# Reshaping a minibinder against a LIM domain protein

The surface we are covering is a long run of exposed strands and loops, dotted with aromatic side chains. It belongs to our target, a LIM zinc-binding domain-containing protein from Parachela.

Here is the target: MSTCAGCQTAIKGSSISAMEQSWHPDCFVCDGCRKSFTEKTFHTRDNKPYCNTCFLSKFAPKCSGCYTPISGSYVTALEGPWHAACFVCTACRKPFENGSFFDVEGKPYCKEDWESIRDQ

And here is our starting minibinder, 85 residues long: SKSRKRKARPPGLLPGSQMNPEFIAEVILAAAKAAGLEELYDAAKAEVGNKALTDDQLIAILQKYFPDLDDDDIDDIINDLLAAN

This is the structural model for those sequences.
Amino acid sequence: MSTCAGCQTAIKGSSISAMEQSWHPDCFVCDGCRKSFTEKTFHTRDNKPYCNTCFLSKFAPKCSGCYTPISGSYVTALEGPWHAACFVCTACRKPFENGSFFDVEGKPYCKEDWESIRDQ
Amino acid sequence: SKSRKRKARPPGLLPGSQMNPEFIAEVILAAAKAAGLEELYDAAKAEVGNKALTDDQLIAILQKYFPDLDDDDIDDIINDLLAAN
């Protein structure tokens, strides 16, 4: 018998498994707005779940390129968020064609500059 | 260190993001169709159960059932489904 991480009482029916814990479906809610999760994904921070809106609002994740907060649209690459203008080739600073880039030790490069680095 | 070609992802799949169980079921079905192994959907879904998973956790399970799909194939499926209206 599992114990609900939200209310600390036994779960007798269906449950959700998340963050290595068990939850009553009604207890598995955003820790910010307290609403159920209806979106395809959710975020975790400090072992608590957050909807996308509350996560961005509360934690203002930082751009991986300029290290200032993301507050609007962004791209995800190299395990972090980037302002669109910051997600450019490390060497030549030009944007990437079709969102494709080369990952060199955690930094993005266009094909041409990646080839130059590879050949050194 | 080796370099590799990568794609940028749409918003909503940040580090620490997890997929809810209903979305995971969509990904499993799409992967089964892409592999031509739709008969394995029920087995893969049963292994996942009613769990939220990271993309890395789901990829590991799916490669067990659909070994012809690599990381990039499964990432593409996830990204396409995240972008769908």
């Amino acid at each position: 018998m599992s114990t609900c991480a939200g209310c600390q009482t036994a779960i007798k029916g269906s449950s959700i498994s998340a963050m290595e814990q068990s939850w009553h479906p009604d207890c598995f809610v955003c820790d910010g707005c307290r609403k159920s999760f209806t979106e395809k994904t959710f975020h975790t921070r400090d072992n608590k779940p957050y909807c996308n809106t509350c996560f961005l609002s509360k934690f203002a994740p930082k751009c991986s390129g300029c290290y200032t907060p993301i507050s609007g649209s962004y791209v995800t690459a190299l395990e972090g968020p980037w302002h669109a203008a910051c997600f450019v080739c490390t060497a030549c600073r030009k944007p990437f064609e079709n969102g494709s880039f080369f990952d060199v030790e955690g930094k993005p490069y266009c094909k041409e500059d990646w080839e130059s680095i590879r050949d050194q | 260190s080796k370099s590799r070609k990568r794609k940028a992802r749409p918003p909503g799949l940040l580090p620490g993001s997890q997929m809810n169980p209903e979305f995971i079921a969509e990904v499993i079905l799409a992967a089964a169709k892409a592999a031509g192994l739709e008969e394995l959907y029920d087995a893969a879904k049963a292994e996942v159960g009613n769990k939220a998973l990271t993309d890395d956790q789901l990829i590991a399970i799916l490669q067990k059932y659909f070994p012809d799909l690599d990381d990039d194939d499964i990432d593409d499926i996830i990204n396409d489904l995240l972008a769908a209206n």

Every structure and binding effect you will meet is computed; none is measured in a laboratory. Mutations are always in the binder, and each trial is compared with the parent sequence, meaning the best design so far.

## G12I

The G12I mutant is predicted to bind less avidly than the parent sequence. Binder G12 sits in a loop, its backbone hydrogen-bonded to target T41 and Y74. The mutant cannot be placed reliably, but perhaps this turn needs glycine's small size and flexibility.

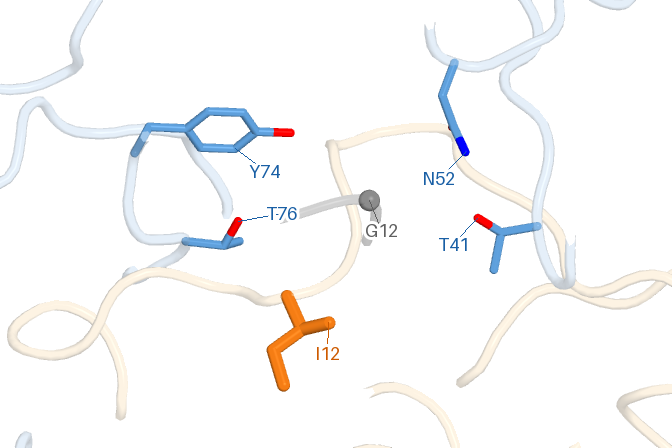
G12I overlaid on the parent's pose, with the old residue gray, the new orange, and target T41, Y74 and T76 blue. Throughout, dashed lines are the polar contacts of just the one model drawn; the text counts only contacts that most of the models share.

## S3A+L13P

Assuming the binder acquires S3A+L13P, the modelled complex is about as stable as before. Alanine gives up serine's hydrogen bond to target W114 and its contact with V104, but still rests against W114. Proline, like the leucine it replaces, only grazes the target. Neither original side chain seems essential, and we keep the parent.

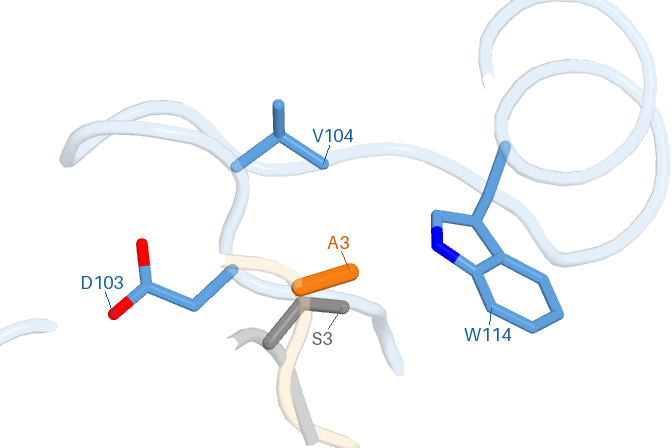
S3A beside target D103, V104 and W114.

## K5R+R6P

Swapping in K5R+R6P is expected to leave a weaker binder. In the binder's first strand, K5 lies against target F102, while R6 pairs backbones with target F101 and forms a salt bridge to D103. No dependable pose emerges. Proline lacks both the charge and a backbone NH, making it my suspect, although the mutations are not separated.

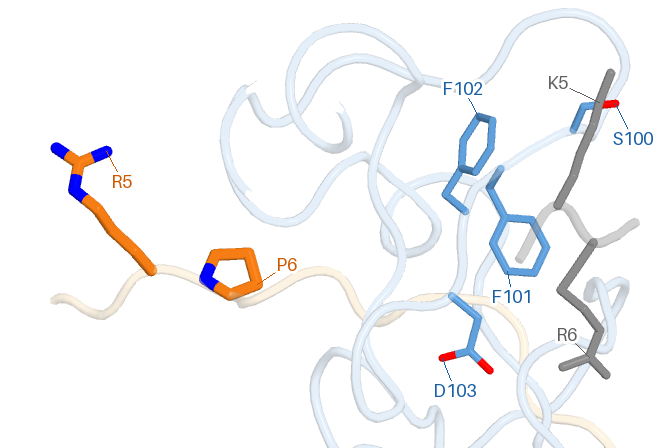
K5R+R6P overlaid on the parent's pose, near target F101, F102 and D103.

## S3F+R9Q

Next comes S3F+R9Q, and the computed result is a looser binder. Binder S3 normally touches target V104 and W114, and binder R9 makes a backbone hydrogen bond with target T76. With the mutant's placement uncertain, we cannot assign the loss to either mutation.

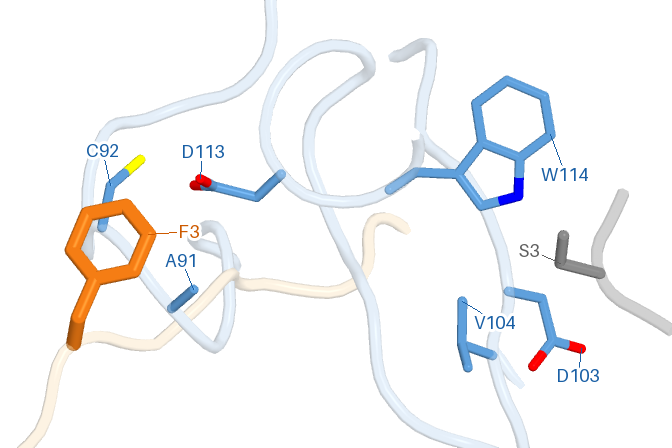
S3F overlaid on the parent's pose, near target V104 and W114.

## R9N+L81Y

With R9N+L81Y, predicted binding holds roughly steady. Asparagine preserves the backbone bond to target T76, while tyrosine, in the binder's fourth helix, keeps the backbone bond to target K40 and adds packing there. Elsewhere, binder R4 gains a salt bridge to target D103, but binder P11 and L14 slip off target Y74. Such changes may cancel out, and the parent stays.

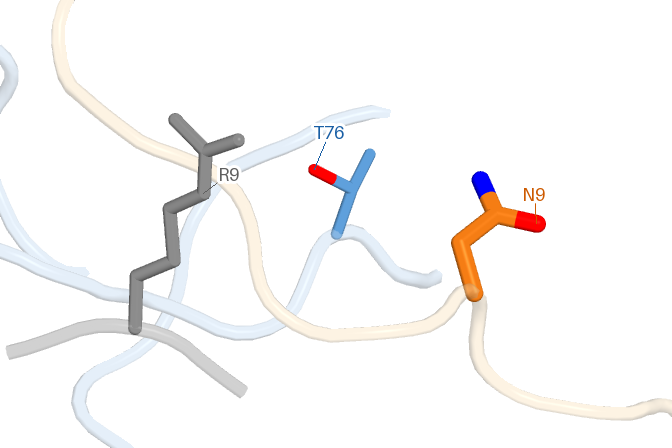
R9N beside target T76, with the old binder overlaid on the new pose.

## N20D+F23Q

The N20D+F23Q mutant is predicted to bind far less avidly. Binder N20 hydrogen-bonds to the backbone of target E39 and K40, and both it and binder F23 lean on that lysine. There is no trustworthy mutant structure; an acid near target E39, the loss of an aromatic ring, or both could be responsible.

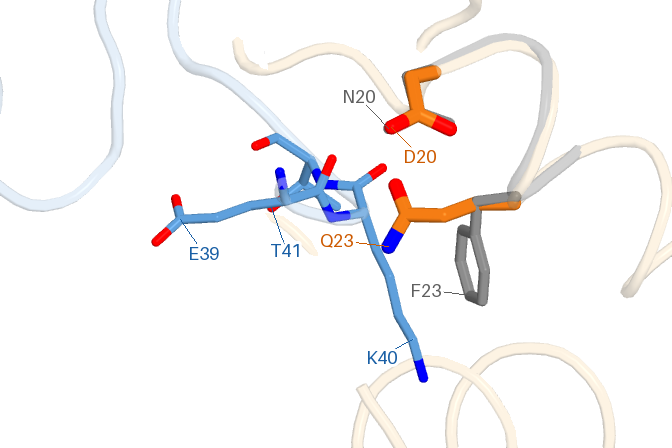
N20D+F23Q overlaid on the parent's pose, near target E39, K40 and T41.

## L14Q

If the binder acquires L14Q, we expect a less stable complex. This loop leucine nestles against target H43, Y74 and P81. Glutamine yields no reliable pose, plausibly because a polar amide is a poor partner for those rings.

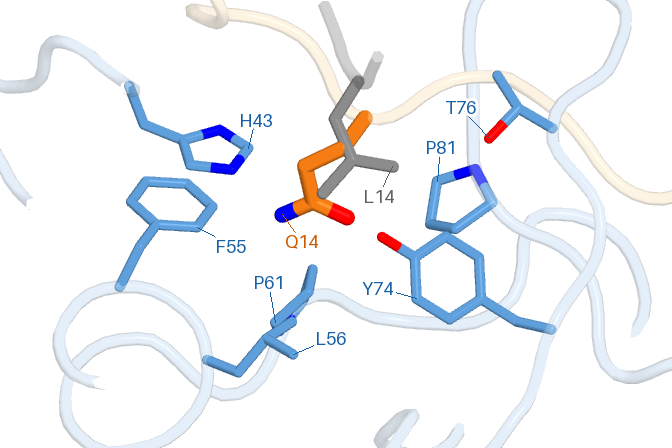
L14Q overlaid on the parent's pose, near target H43, Y74 and P81.

## L14P

Swapping in L14P leaves a weaker binder in the prediction, again without a settled pose. Proline is nonpolar, but it is shorter than leucine and constrains the backbone, so it may fill the same patch poorly.

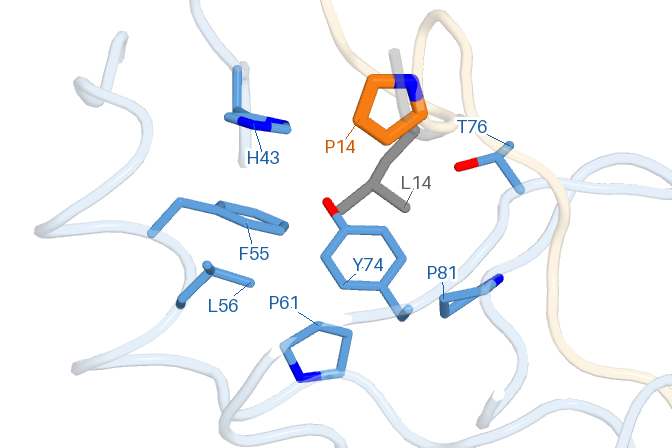
L14P overlaid on the parent's pose, near target H43, Y74 and P81.

## R4S+N20L

Now we evaluate R4S+N20L, and modelled binding is looser. Binder R4 pairs its backbone with target D103, as binder N20 does with target K40. Both replacements could in principle keep those bonds, and without a credible pose the contacts offer no explanation.

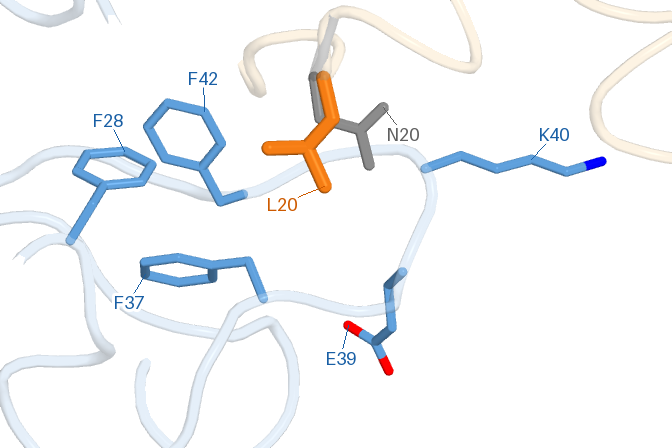
N20L overlaid on the parent's pose, near target F37, K40 and F42.

## K5L

With K5L, predicted binding improves over the parent sequence. Leucine keeps the first strand's contact with target F102 and adds one with S100. A compact hydrophobic side chain probably suits that phenyl ring better than a flexible, charged one. We carry K5L forward.

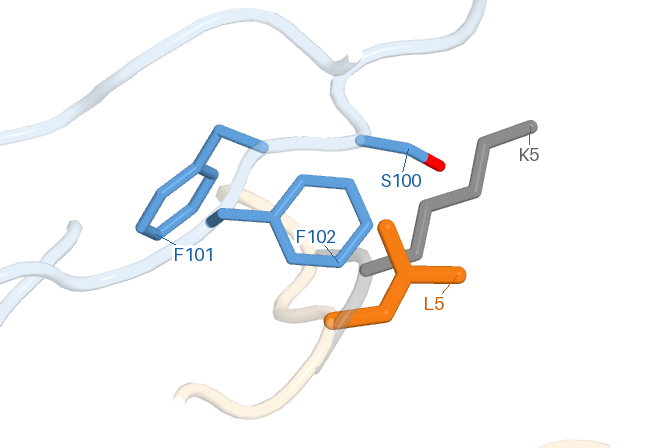
K5L beside target S100, F101 and F102.

## P10L+N20L

The P10L+N20L mutant is predicted to bind far more avidly. Where binder P10 only brushes target Y74 and T76, leucine packs against V75. Binder L20 gives up the hydrogen bond to target E39, retains the backbone pairing with K40, and reaches F37, T41 and F42. The loop also resettles: binder P11 gains backbone hydrogen bonding to target T76, while binder G12 and L14 release target Y74 and H43, respectively.

Added hydrophobic burial is a likely reason. Remember, though, that N20L loses alongside R4S, so neither mutation earns the credit alone. Both join K5L in the parent sequence.

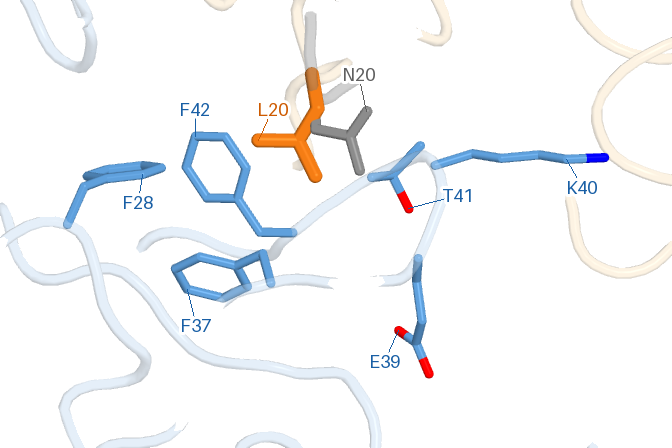
N20L beside target F37, K40, T41 and F42.

## G12K+L14P

Assuming the binder acquires G12K+L14P, the modelled complex is much less stable. Lysine rests on target T76, which glycine now merely grazes. Proline touches target H43 and Y74 but loses leucine's contacts with T76, G80 and P81. Binder P11 also loses its bonds to target T76, suggesting that the pair unseats the loop.

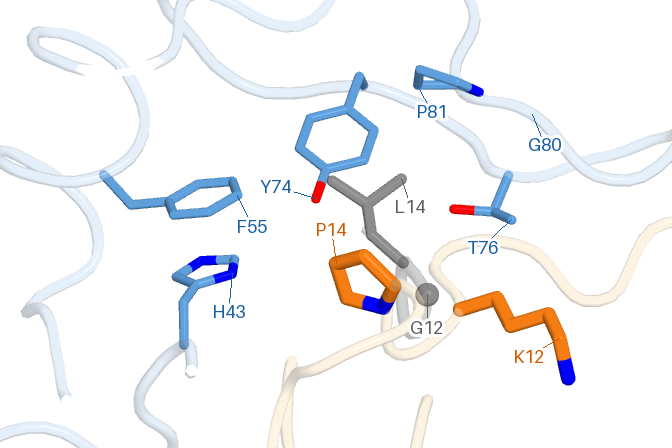
G12K+L14P beside target H43, Y74, T76 and P81.

## S3K+G12F

Swapping in S3K+G12F is expected to weaken binding. Binder position 3 has no lasting contact before or after, and phenylalanine only skims target Y74. Binder residues 13 to 15 gain contacts, but A8 loses its packing against target F87 and G99, and binder R9 its backbone bond to target T76. That looks like a poor trade.

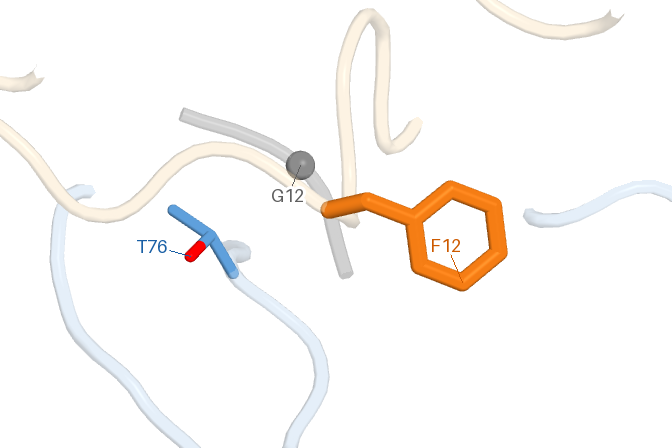
G12F beside target T76.

## A8N

We turn to A8N, and computed binding is far looser. Binder A8 tucks its methyl group against target F87 and G99, while pairing backbones with the latter. The mutant has no convincing placement; I infer that asparagine is too large or too polar for this spot.

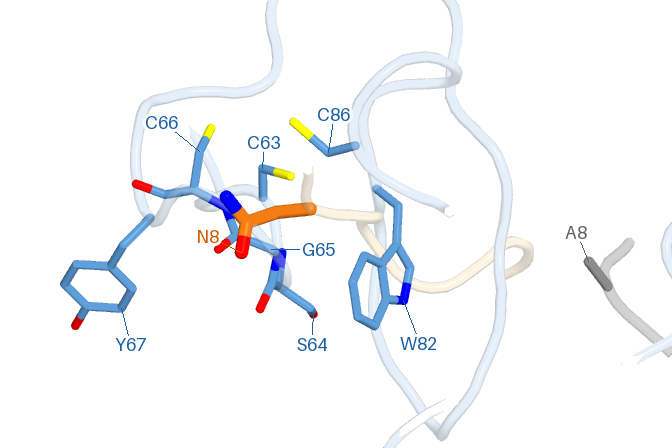
A8N overlaid on the parent's pose, near target C66, W82 and C86.

## L14Y

With L14Y, predicted binding deteriorates. Tyrosine keeps target Y74 and P81, exchanging T76 and G80 for H43, F55 and P61. Meanwhile, binder P11 and G16 lose backbone pairing with target T76 and T44, respectively. The larger ring may find its contacts at the backbone's expense.

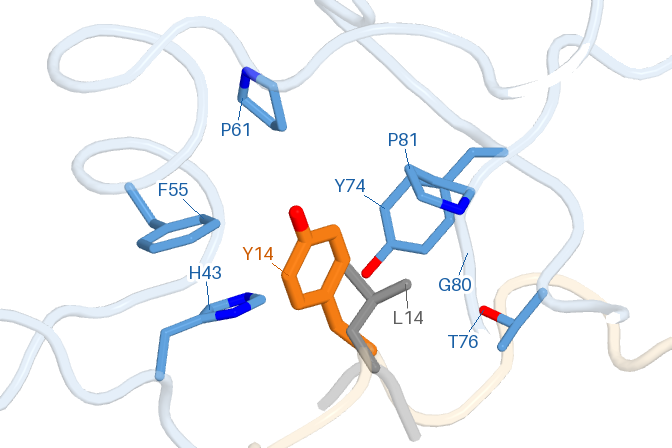
L14Y beside target H43, F55, P61, Y74 and P81.

## S3K

The S3K mutant is expected to bind less avidly. Serine has no persistent partner here, and lysine only brushes target F102, D103 and W114. Binder L5 gains contact with target S100, and binder P11 loses backbone pairing with target T76, but the local contacts do not explain the decline.

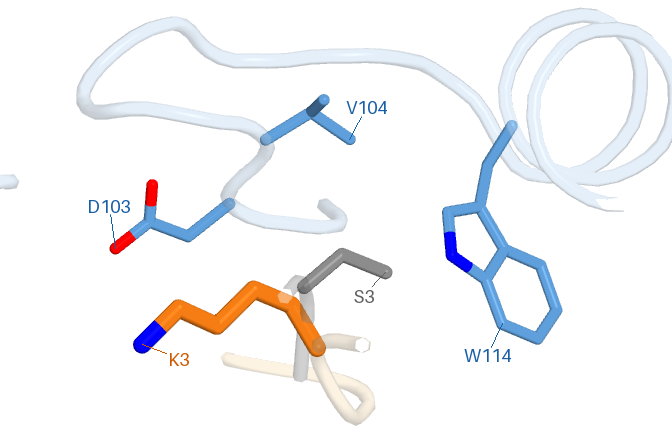
S3K beside target D103, V104 and W114.

## L5R

If the binder acquires L5R, the predicted complex is much less stable. Arginine still lies against target F102, yet distant binder P11 loses its bonds to target T76. That link is unclear, but with lysine also trailing leucine, this site seems to prefer an uncharged, hydrophobic partner.

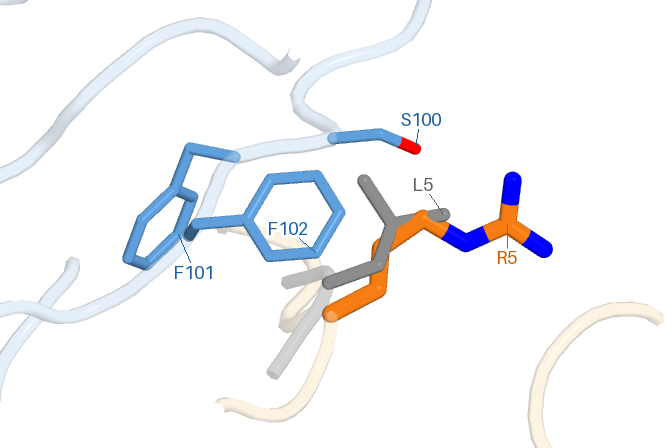
L5R beside target S100, F101 and F102.

## What this target wants from a binder

The best design carries K5L+P10L+N20L, and is predicted to bind far better than our starting point, with a confidently modelled interface.

Here is its sequence: SKSRLRKARLPGLLPGSQMLPEFIAEVILAAAKAAGLEELYDAAKAEVGNKALTDDQLIAILQKYFPDLDDDDIDDIINDLLAAN

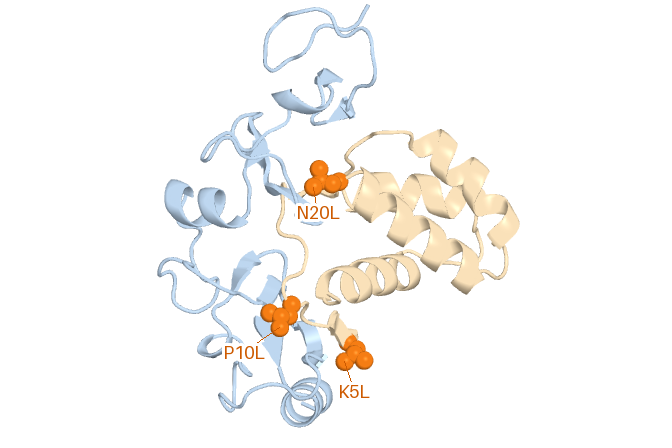
The whole final complex, with the target pale blue, the binder pale orange, and the side chains changed by K5L+P10L+N20L as orange spheres.

The predictions favor an extended binder that pairs its backbone with target D103, F101, G99, T76, T44, F42, K40 and S17, with hydrophobic side chains along the way. They favor leucine at binder position 5 against target F102, a small alanine at 8 against target F87, and leucine at 14 against target Y74 and P81. Leucines at 10 and 20, favored as a pair, cover target V75 and the patch around F37 and F42. The best design also retains R6 for its salt bridge and F23 against target K40, though neither is tested alone.

As for what to avoid in the binder, the predictions disfavor lysine at 3, positive charge at 5, asparagine at 8, bulk in place of G12, and glutamine, proline or tyrosine at 14. Proline in the first strand and an acid at 20 are suspect, on evidence from paired mutations only. Above all, be wary of a side chain that gains contacts while the backbone around it loses hydrogen bonds.